Researcher: This site on a protein-tyrosine-phosphatase from Cyanobacteriota mixes hydrophobic helical surface with glutamates and other polar groups. How does a binder cover the greasy parts without stripping water from polar groups that then have no partner?

The target is: MPYKLLFVCLGNICRSPSAENIMNHLIAQAGLSESILCDSAGTSSYHVGSPPDRRMSAAASTKLGIKLRGQARQFQKSDFQDFDLILAMDQENYENILSLDRSQQFNHKVRLMCDFCSQHTLKQVPDPYYGGSEGFNQVIDLLVDACEGLLEYVVSQKNC

The starting minibinder, of 87 residues, is: GDEDDLDEEELEELEEELEEFFENLLDNFDEIIKKFIKSPKSAEKFNKVFAKVGQKAIKKSKKHIKLFAKNFRKLMRFRRENFKGQF

Modelled complex:
Amino acid sequence: MPYKLLFVCLGNICRSPSAENIMNHLIAQAGLSESILCDSAGTSSYHVGSPPDRRMSAAASTKLGIKLRGQARQFQKSDFQDFDLILAMDQENYENILSLDRSQQFNHKVRLMCDFCSQHTLKQVPDPYYGGSEGFNQVIDLLVDACEGLLEYVVSQKNC
Amino acid sequence: GDEDDLDEEELEELEEELEEFFENLLDNFDEIIKKFIKSPKSAEKFNKVFAKVGQKAIKKSKKHIKLFAKNFRKLMRFRRENFKGQF
């Protein structure tokens, strides 16, 4: 059975689709596409159905040469059962996810994305929506670092 | 250029060196990278052989998991740092 990762931010158009697509790229490069599966979601429904933010997609294309794919969806209670690890982009995302876990059974599944960084000291992935173009580039750099560490973690945890 | 790509003989040599790397838990991965990666094309082929050999090594023994994960991270960083726009 594959190890399943869910990336979660507010709107599911900037940070979490970037994390999902960056991680999918790393997984494919490692030859692990049948072993690790990724998805993303948002804590809000505001953008449901929308593709990744055009500005975020442009940054990913320019810096990494990758295309961001997906449609925004809202995080839902069934995701706790369906995924092995849930990565929150910031503290507010983290708290909103756990507010749906009324029995407090799934705390162990939810981590902050920046817990997996090794080259950055920021503890949260900032929301780039209202920043200038440098905000999108900063998010890309943070997410590459975090995804590299996350992949190492997941591979080290698996009994492949 | 195509002269910087890996031919069939070089790919076989690379595969053999990576098999020895995993089998013997060596620490010469940086040297293997420098020997075989000269271009984006050779880096892509290197990566495919590394992923193939590494997955076979992991299936044979759990001791290869950490070696694979650590050196995959080195390889991706090397490609990103040395070949503009490559991820």
């Amino acid at each position: 059975m594959p190890y399943k990762l869910l990336f979660v931010c507010l709107g599911n158009i900037c940070r979490s689709p970037s994390a999902e697509n960056i991680m999918n790229h790393l997984i494919a490069q490692a030859g692990l596409s049948e072993s690790i599966l990724c998805d993303s979601a948002g804590t809000s429904s505001y953008h449901v159905g929308s593709p990744p933010d055009r500005r975020m997609s442009a940054a990913a294309s320019t810096k990494l040469g990758i295309k961001l794919r997906g449609q925004a969806r809202q995080f839902q209670k069934s995701d706790f059962q369906d995924f092995d690890l849930i990565l929150a982009m910031d503290q507010e995302n983290y708290e909103n996810i756990l507010s749906l876990d009324r029995s407090q059974q799934f705390n162990h599944k939810v981590r902050l994305m920046c817990d997996f960084c090794s080259q950055h000291t920021l503890k949260q992935v900032p929301d780039p929506y209202y920043g200038g173009s440098e905000g999108f580039n900063q998010v890309i750099d943070l997410l590459v670092d975090a995804c590299e560490g996350l992949l190492e973690y997941v591979v080290s945890q698996k009994n492949c | 250029g195509d002269e910087d790509d890996l031919d069939e003989e070089e790919l076989e040599e690379l595969e053999e060196e990576l098999e020895e790397f995993f089998e013997n838990l060596l620490d010469n991965f940086d040297e293997i990278i420098k020997k075989f990666i000269k271009s984006p094309k050779s880096a892509e082929k290197f990566n495919k052989v590394f992923a193939k050999v590494g997955q076979k090594a992991i299936k044979k023994s759990k001791k290869h998991i950490k070696l694979f994960a650590k050196n995959f991270r080195k390889l991706m960083r090397f490609r990103r740092e040395n070949f503009k726009g490559q991820f």

Modeller: All structures and binding outcomes here are computed, and none has been tested by experiment. Each design is compared with the parent, the best design so far. I label target residues as such; the rest are the binder's.

Researcher: Should K62->P, in helix 4, be considered a gain in binding?

Modeller: No, it is predicted to be neutral, so the parent stays. Lysine rests against target N159, whereas proline only grazes it, which suggests that this contact matters little.

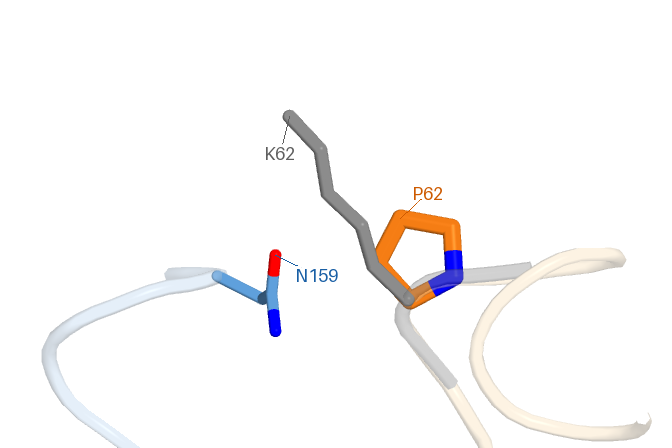
K62->P beside target N159, with the old side chain gray, the new one orange and target residues blue. Here and below, any dashes link polar atoms that lie close in one sampled model; the text counts only contacts that most of the models share.

Researcher: Is the F87->D design a poorer binder than the parent?

Modeller: Yes, it is predicted to be poorer. At the tip of the terminal loop, F87 nestles among target I22, H25, L26, L64 and V144, and its backbone hydrogen-bonds to that histidine. Aspartate keeps no lasting contact, probably because a small, charged group suits this largely hydrophobic patch badly.

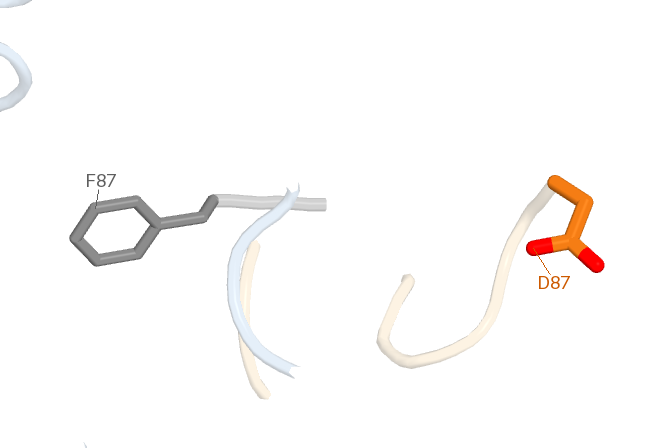
F87->D, with the old binder laid onto the new pose and no target residue near enough to draw.

Researcher: Do F68->S and R80->P make a weaker or stronger partner?

Modeller: Far weaker, the prediction suggests. In the parent's helix 4, F68 covers target A30, while R80 meets target V144 and forms a salt bridge with target E148. The variant cannot be placed reliably. Lost packing, lost charge pairing or a proline-distorted helix could each contribute.

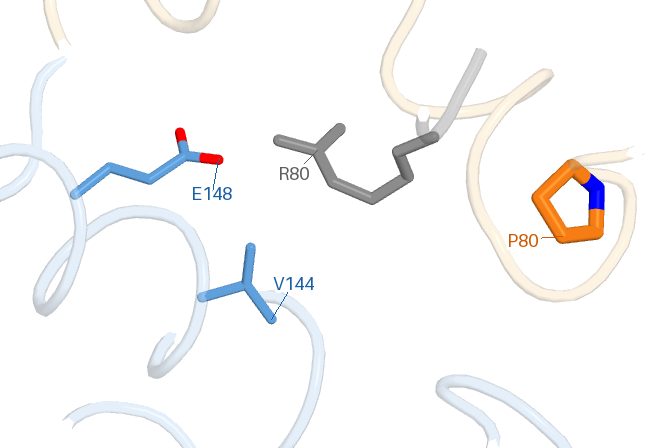
R80->P near target V144 and E148, with the variant laid onto the parent's pose.

Researcher: What is the impact of I58->L, in helix 3, on binding strength?

Modeller: Predicted strength increases, and this becomes the parent. Isoleucine has no persistent contact, while leucine brushes target L32, V155 and C160. Moving the branch away from the backbone may help it reach this hydrophobic surface. The gain comes despite K62 leaving target N159 and R73 losing its links to target S118 and D145.

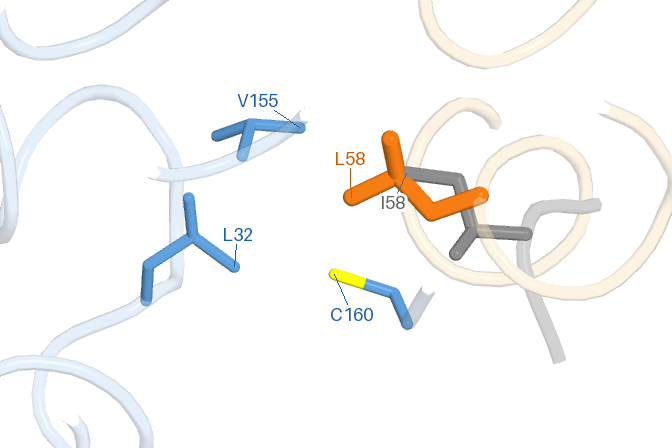
I58->L with target L32, V155 and C160.

Researcher: What's the likely effect of R80->E with G85->N?

Modeller: A predicted loss in binding. The salt bridge to target E148 gives way to two neighbouring negative charges. In the loop, G85 skims target L64 and G65, and asparagine skims target T62, K63 and L64. Repulsion is the likelier cause, though neither substitution is tested alone.

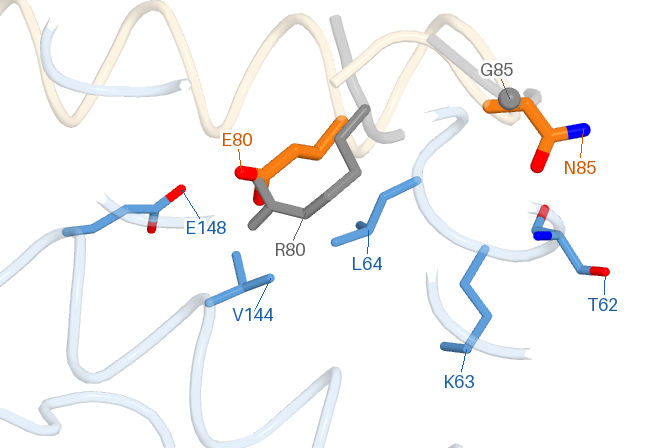
R80->E and G85->N with target T62, K63, L64, V144 and E148.

Researcher: Is N47->A, in helix 3, a gain or a loss?

Modeller: A computed gain, so it joins L58 in the parent. Asparagine hydrogen-bonds to the backbone of target Q29, a residue alanine scarcely reaches. Elsewhere, R73 regains its hydrogen bond to target S118 and leans on target E152, and R80 hydrogen-bonds to target Q119. The smaller residue may let helix 4 settle better.

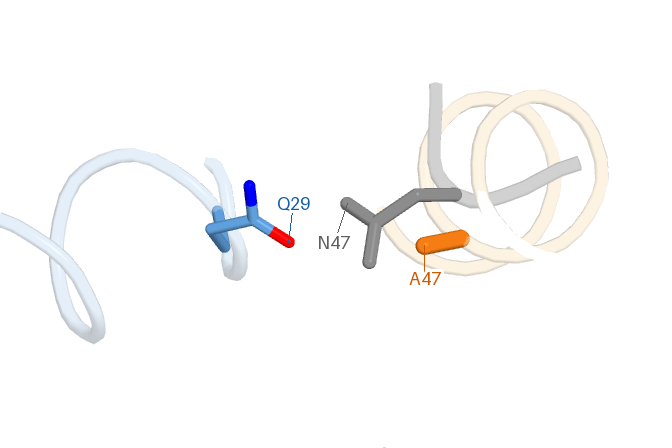
N47->A beside target Q29.

Researcher: Does F87->R count as a gain in binding?

Modeller: No, the predicted loss is large. Arginine holds none of the ring's contacts, and R79 loses its hydrogen bond to target Q29. New contacts from Q55 to target G31 and M76 to target E148 do not compensate. With either charge faring badly, the patch seems to need an uncharged occupant.

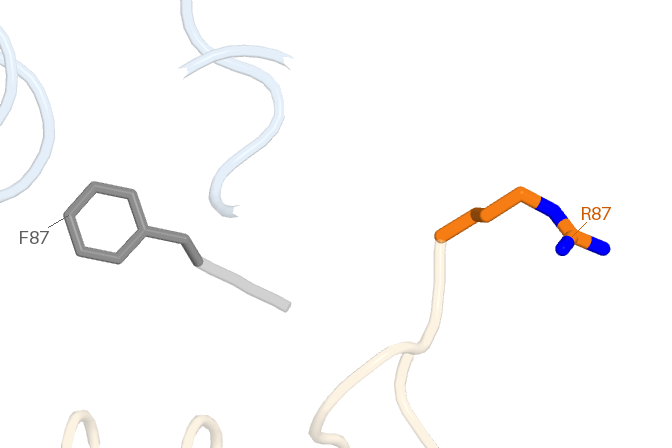
F87->R, with the old binder laid onto the new pose and no target residue near enough to draw.

Researcher: Is A51->L, in helix 3, a poorer binder than the parent?

Modeller: Yes, far poorer as modelled. Both side chains sit against target A30, but with leucine, F68 loses that residue and R79 loses target Q29. The extra bulk plausibly wedges apart a close fit.

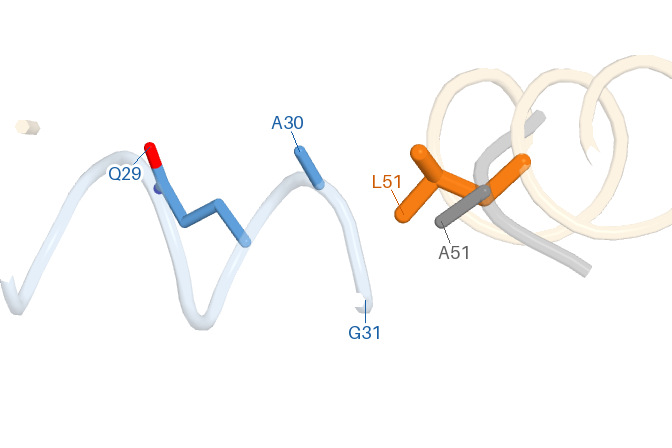
A51->L with target Q29, A30 and G31.

Researcher: Is A51->V with M76->N a weaker or stronger partner?

Modeller: Neither, by prediction, and the parent stays. Valine still meets target A30. In helix 4, M76 lies against target L26, whereas asparagine only grazes target L26 and E148. I65 picks up target C160, while contacts from F68, R79 and F87 to target A30, Q29 and I22, respectively, disappear. The contacts don't explain why this evens out.

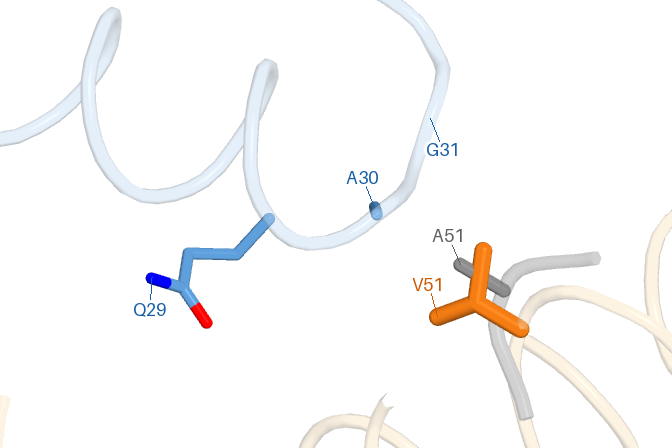
A51->V with target Q29, A30 and G31.

Researcher: How do F68->V and K70->Y affect binding strength?

Modeller: Computed strength falls sharply. In the parent, F68 touches target A30 and its helix 4 neighbour K70 just reaches target E152. The variant has no dependable binding arrangement. Both designs that replace F68 fare this way, hinting that the ring matters, but each carries a second substitution.

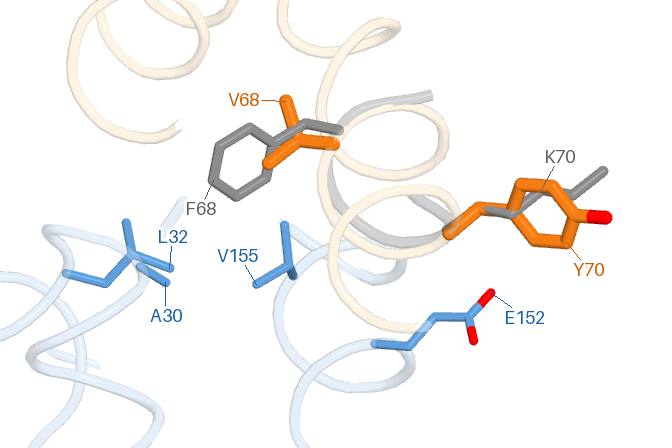
F68->V and K70->Y laid onto the parent's pose, with target A30, L32, E152 and V155.

Researcher: What should we expect from M76->Q?

Modeller: No real change in predicted binding, so it isn't kept. Packing against target L26 is exchanged for a hydrogen bond to target Q29, which also gains the F87 backbone as a partner and loses R79. This position apparently tolerates a polar side chain.

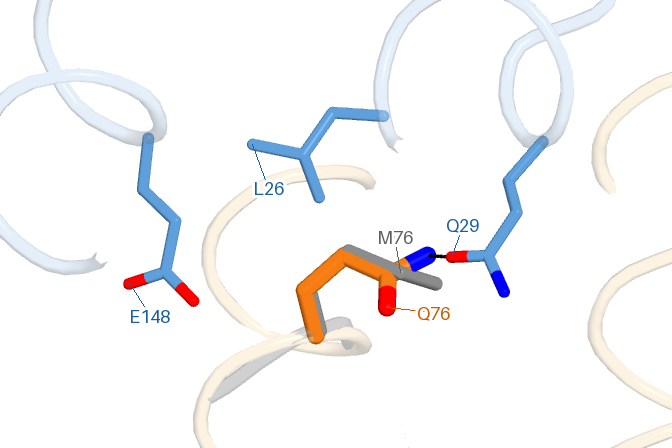
M76->Q with target L26, Q29 and E148.

Researcher: Is A69->F with K84->P a gain or a loss, in your view?

Modeller: A predicted gain, and both enter the parent. In helix 4, A69 contacts target E152 and V155; phenylalanine adds target L151, while F72 shifts from that leucine to target L26. L58 now presses on target L32 and M76 on target Q29, though R73 loses its hydrogen bond to target S118 and its packing against target E152. Loop position 84 has no stable contact either way. Fuller hydrophobic coverage is a plausible cause, but loop stiffening by proline could contribute.

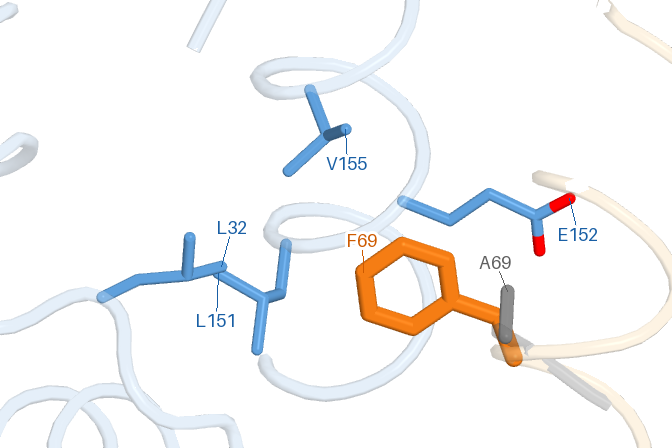
A69->F with target L32, L151, E152 and V155, the old binder laid onto the new pose.

Researcher: Should F69->D with F72->L be considered a gain?

Modeller: No, it is predicted to lose heavily. The parent's rings span both target helices, F69 on target L151, E152 and V155, and F72 on target L26, Q29 and A30. The variant's placement is uncertain. Lost aromatic surface and an acid near target E152 are both possible causes.

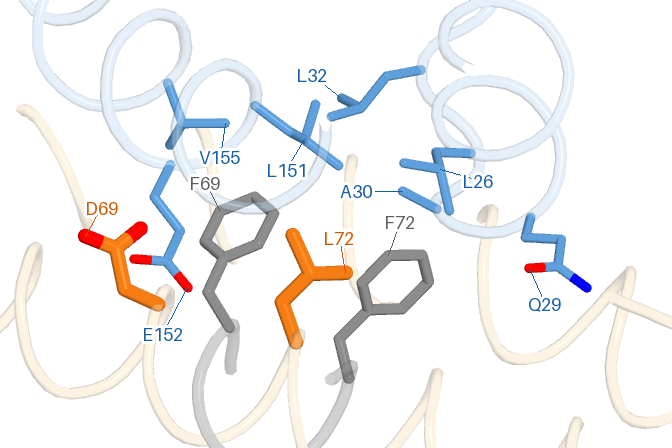
F69->D and F72->L with target L26, Q29, A30, L151, E152 and V155.

Researcher: Does R73->Y, in helix 4, bind more poorly than the parent?

Modeller: Yes, according to the prediction. Tyrosine stays against target E148 and adds a hydrogen bond to its backbone, but the salt bridge to target E152 goes, and F72 leaves target L26. This acidic stretch seems better served by a positive charge.

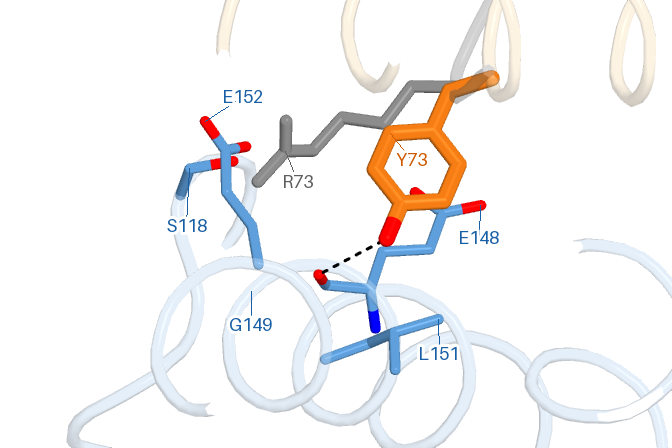
R73->Y with target S118, E148, G149, L151 and E152.

Researcher: Does F87->Y make a weaker or stronger partner?

Modeller: Apparently neither in the model, so F87 stays. Tyrosine retains target H25, L26 and L64, trades target I22 and V144 for target I66, and adds a hydrogen bond between its backbone and that of target L64. Unlike the charged replacements, it preserves an aromatic ring, which is probably what counts.

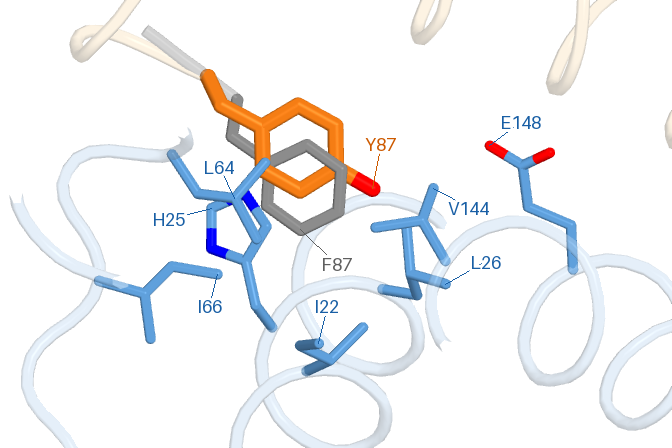
F87->Y with target I22, H25, L26, L64, I66 and V144.

Researcher: What does A51->V alone do to binding strength?

Modeller: Predicted strength decreases. Valine contacts target A30 as alanine does, but L58 comes away from target L32, again suggesting crowding. The earlier neutral result involves M76->N and a different parent, so the room for valine may depend on context.

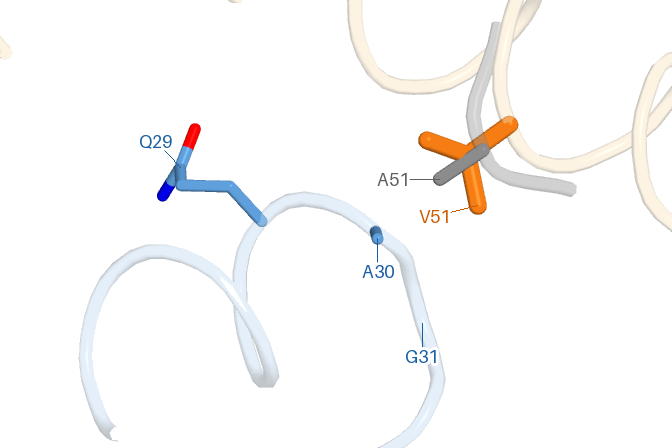
A51->V beside target Q29, A30 and G31.

Researcher: What's the likely effect of I65->L with F69->S?

Modeller: A large predicted loss. Position 65, in helix 4, moves from target V155 to target C160, and serine keeps target E152 and V155 but not target L151. F72 returns from target L26 to that leucine, and L58 and M76 lose their packing, although R73 gains hydrogen bonds to target F116 and S118. This largely reverses the rearrangement seen when F69 enters, but I65->L may share the blame.

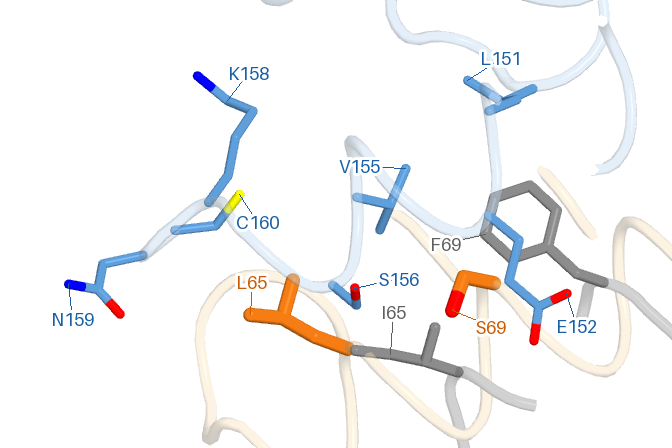
I65->L and F69->S with target residues including L151, E152, V155 and C160.

Researcher: Is L58->F with F72->I a gain or a loss?

Modeller: A large loss, as computed. F58 keeps target L32 and adds target V155, but I72 retains only target Q29, giving up target L26 and A30. R80 loses its salt bridge, and F87 loses target I22 and its hydrogen bond to target H25. Either substitution could be unseating the binder.

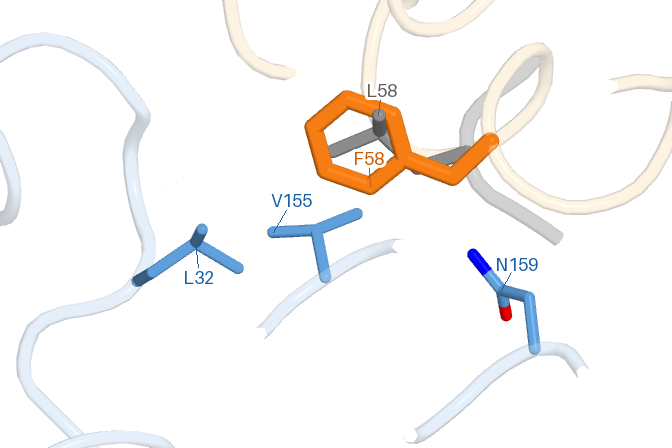
L58->F with target L32, V155 and N159.

Researcher: Which design is best overall?

Modeller: The one carrying N47->A, I58->L, A69->F and K84->P. Its interface is confidently modelled, and it is predicted to bind far better than the start.

Its sequence is: GDEDDLDEEELEELEEELEEFFENLLDNFDEIIKKFIKSPKSAEKFAKVFAKVGQKALKKSKKHIKLFFKNFRKLMRFRRENFPGQF

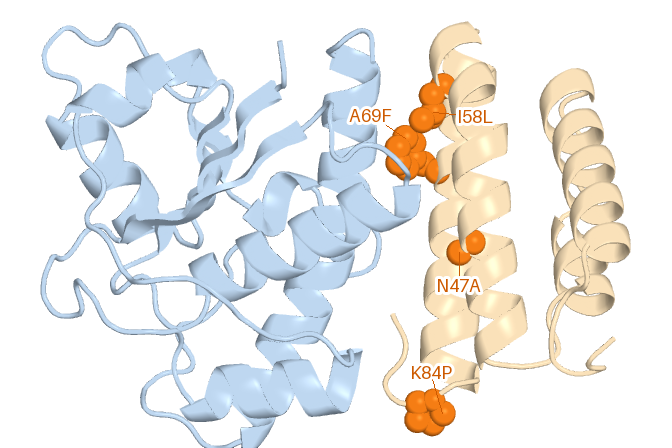
The final complex, with the target pale blue, the binder pale orange and side chains that differ from the start as orange spheres.

Researcher: What does this target want from a binder?

Modeller: The predictions favor hydrophobic cover across its two helices: F68, F69 and F72 over target L26, A30, L151 and V155, flanked by L58 on target L32 and I65 on target V155. Except for L58, that evidence comes from paired substitutions. They also favor an aromatic ring at 87, near target H25, L26 and L64, and arginines at 73 and 80 facing target E152 and E148.

Alanine is preferred at 47 and 51, near target Q29 and A30, while 62 and 76 tolerate the changes tried. The predictions argue against charge at 87, bulk at 51 and giving up the salt bridge at 73, and, less directly, against shrinking the central rings or placing acids opposite the target's glutamates.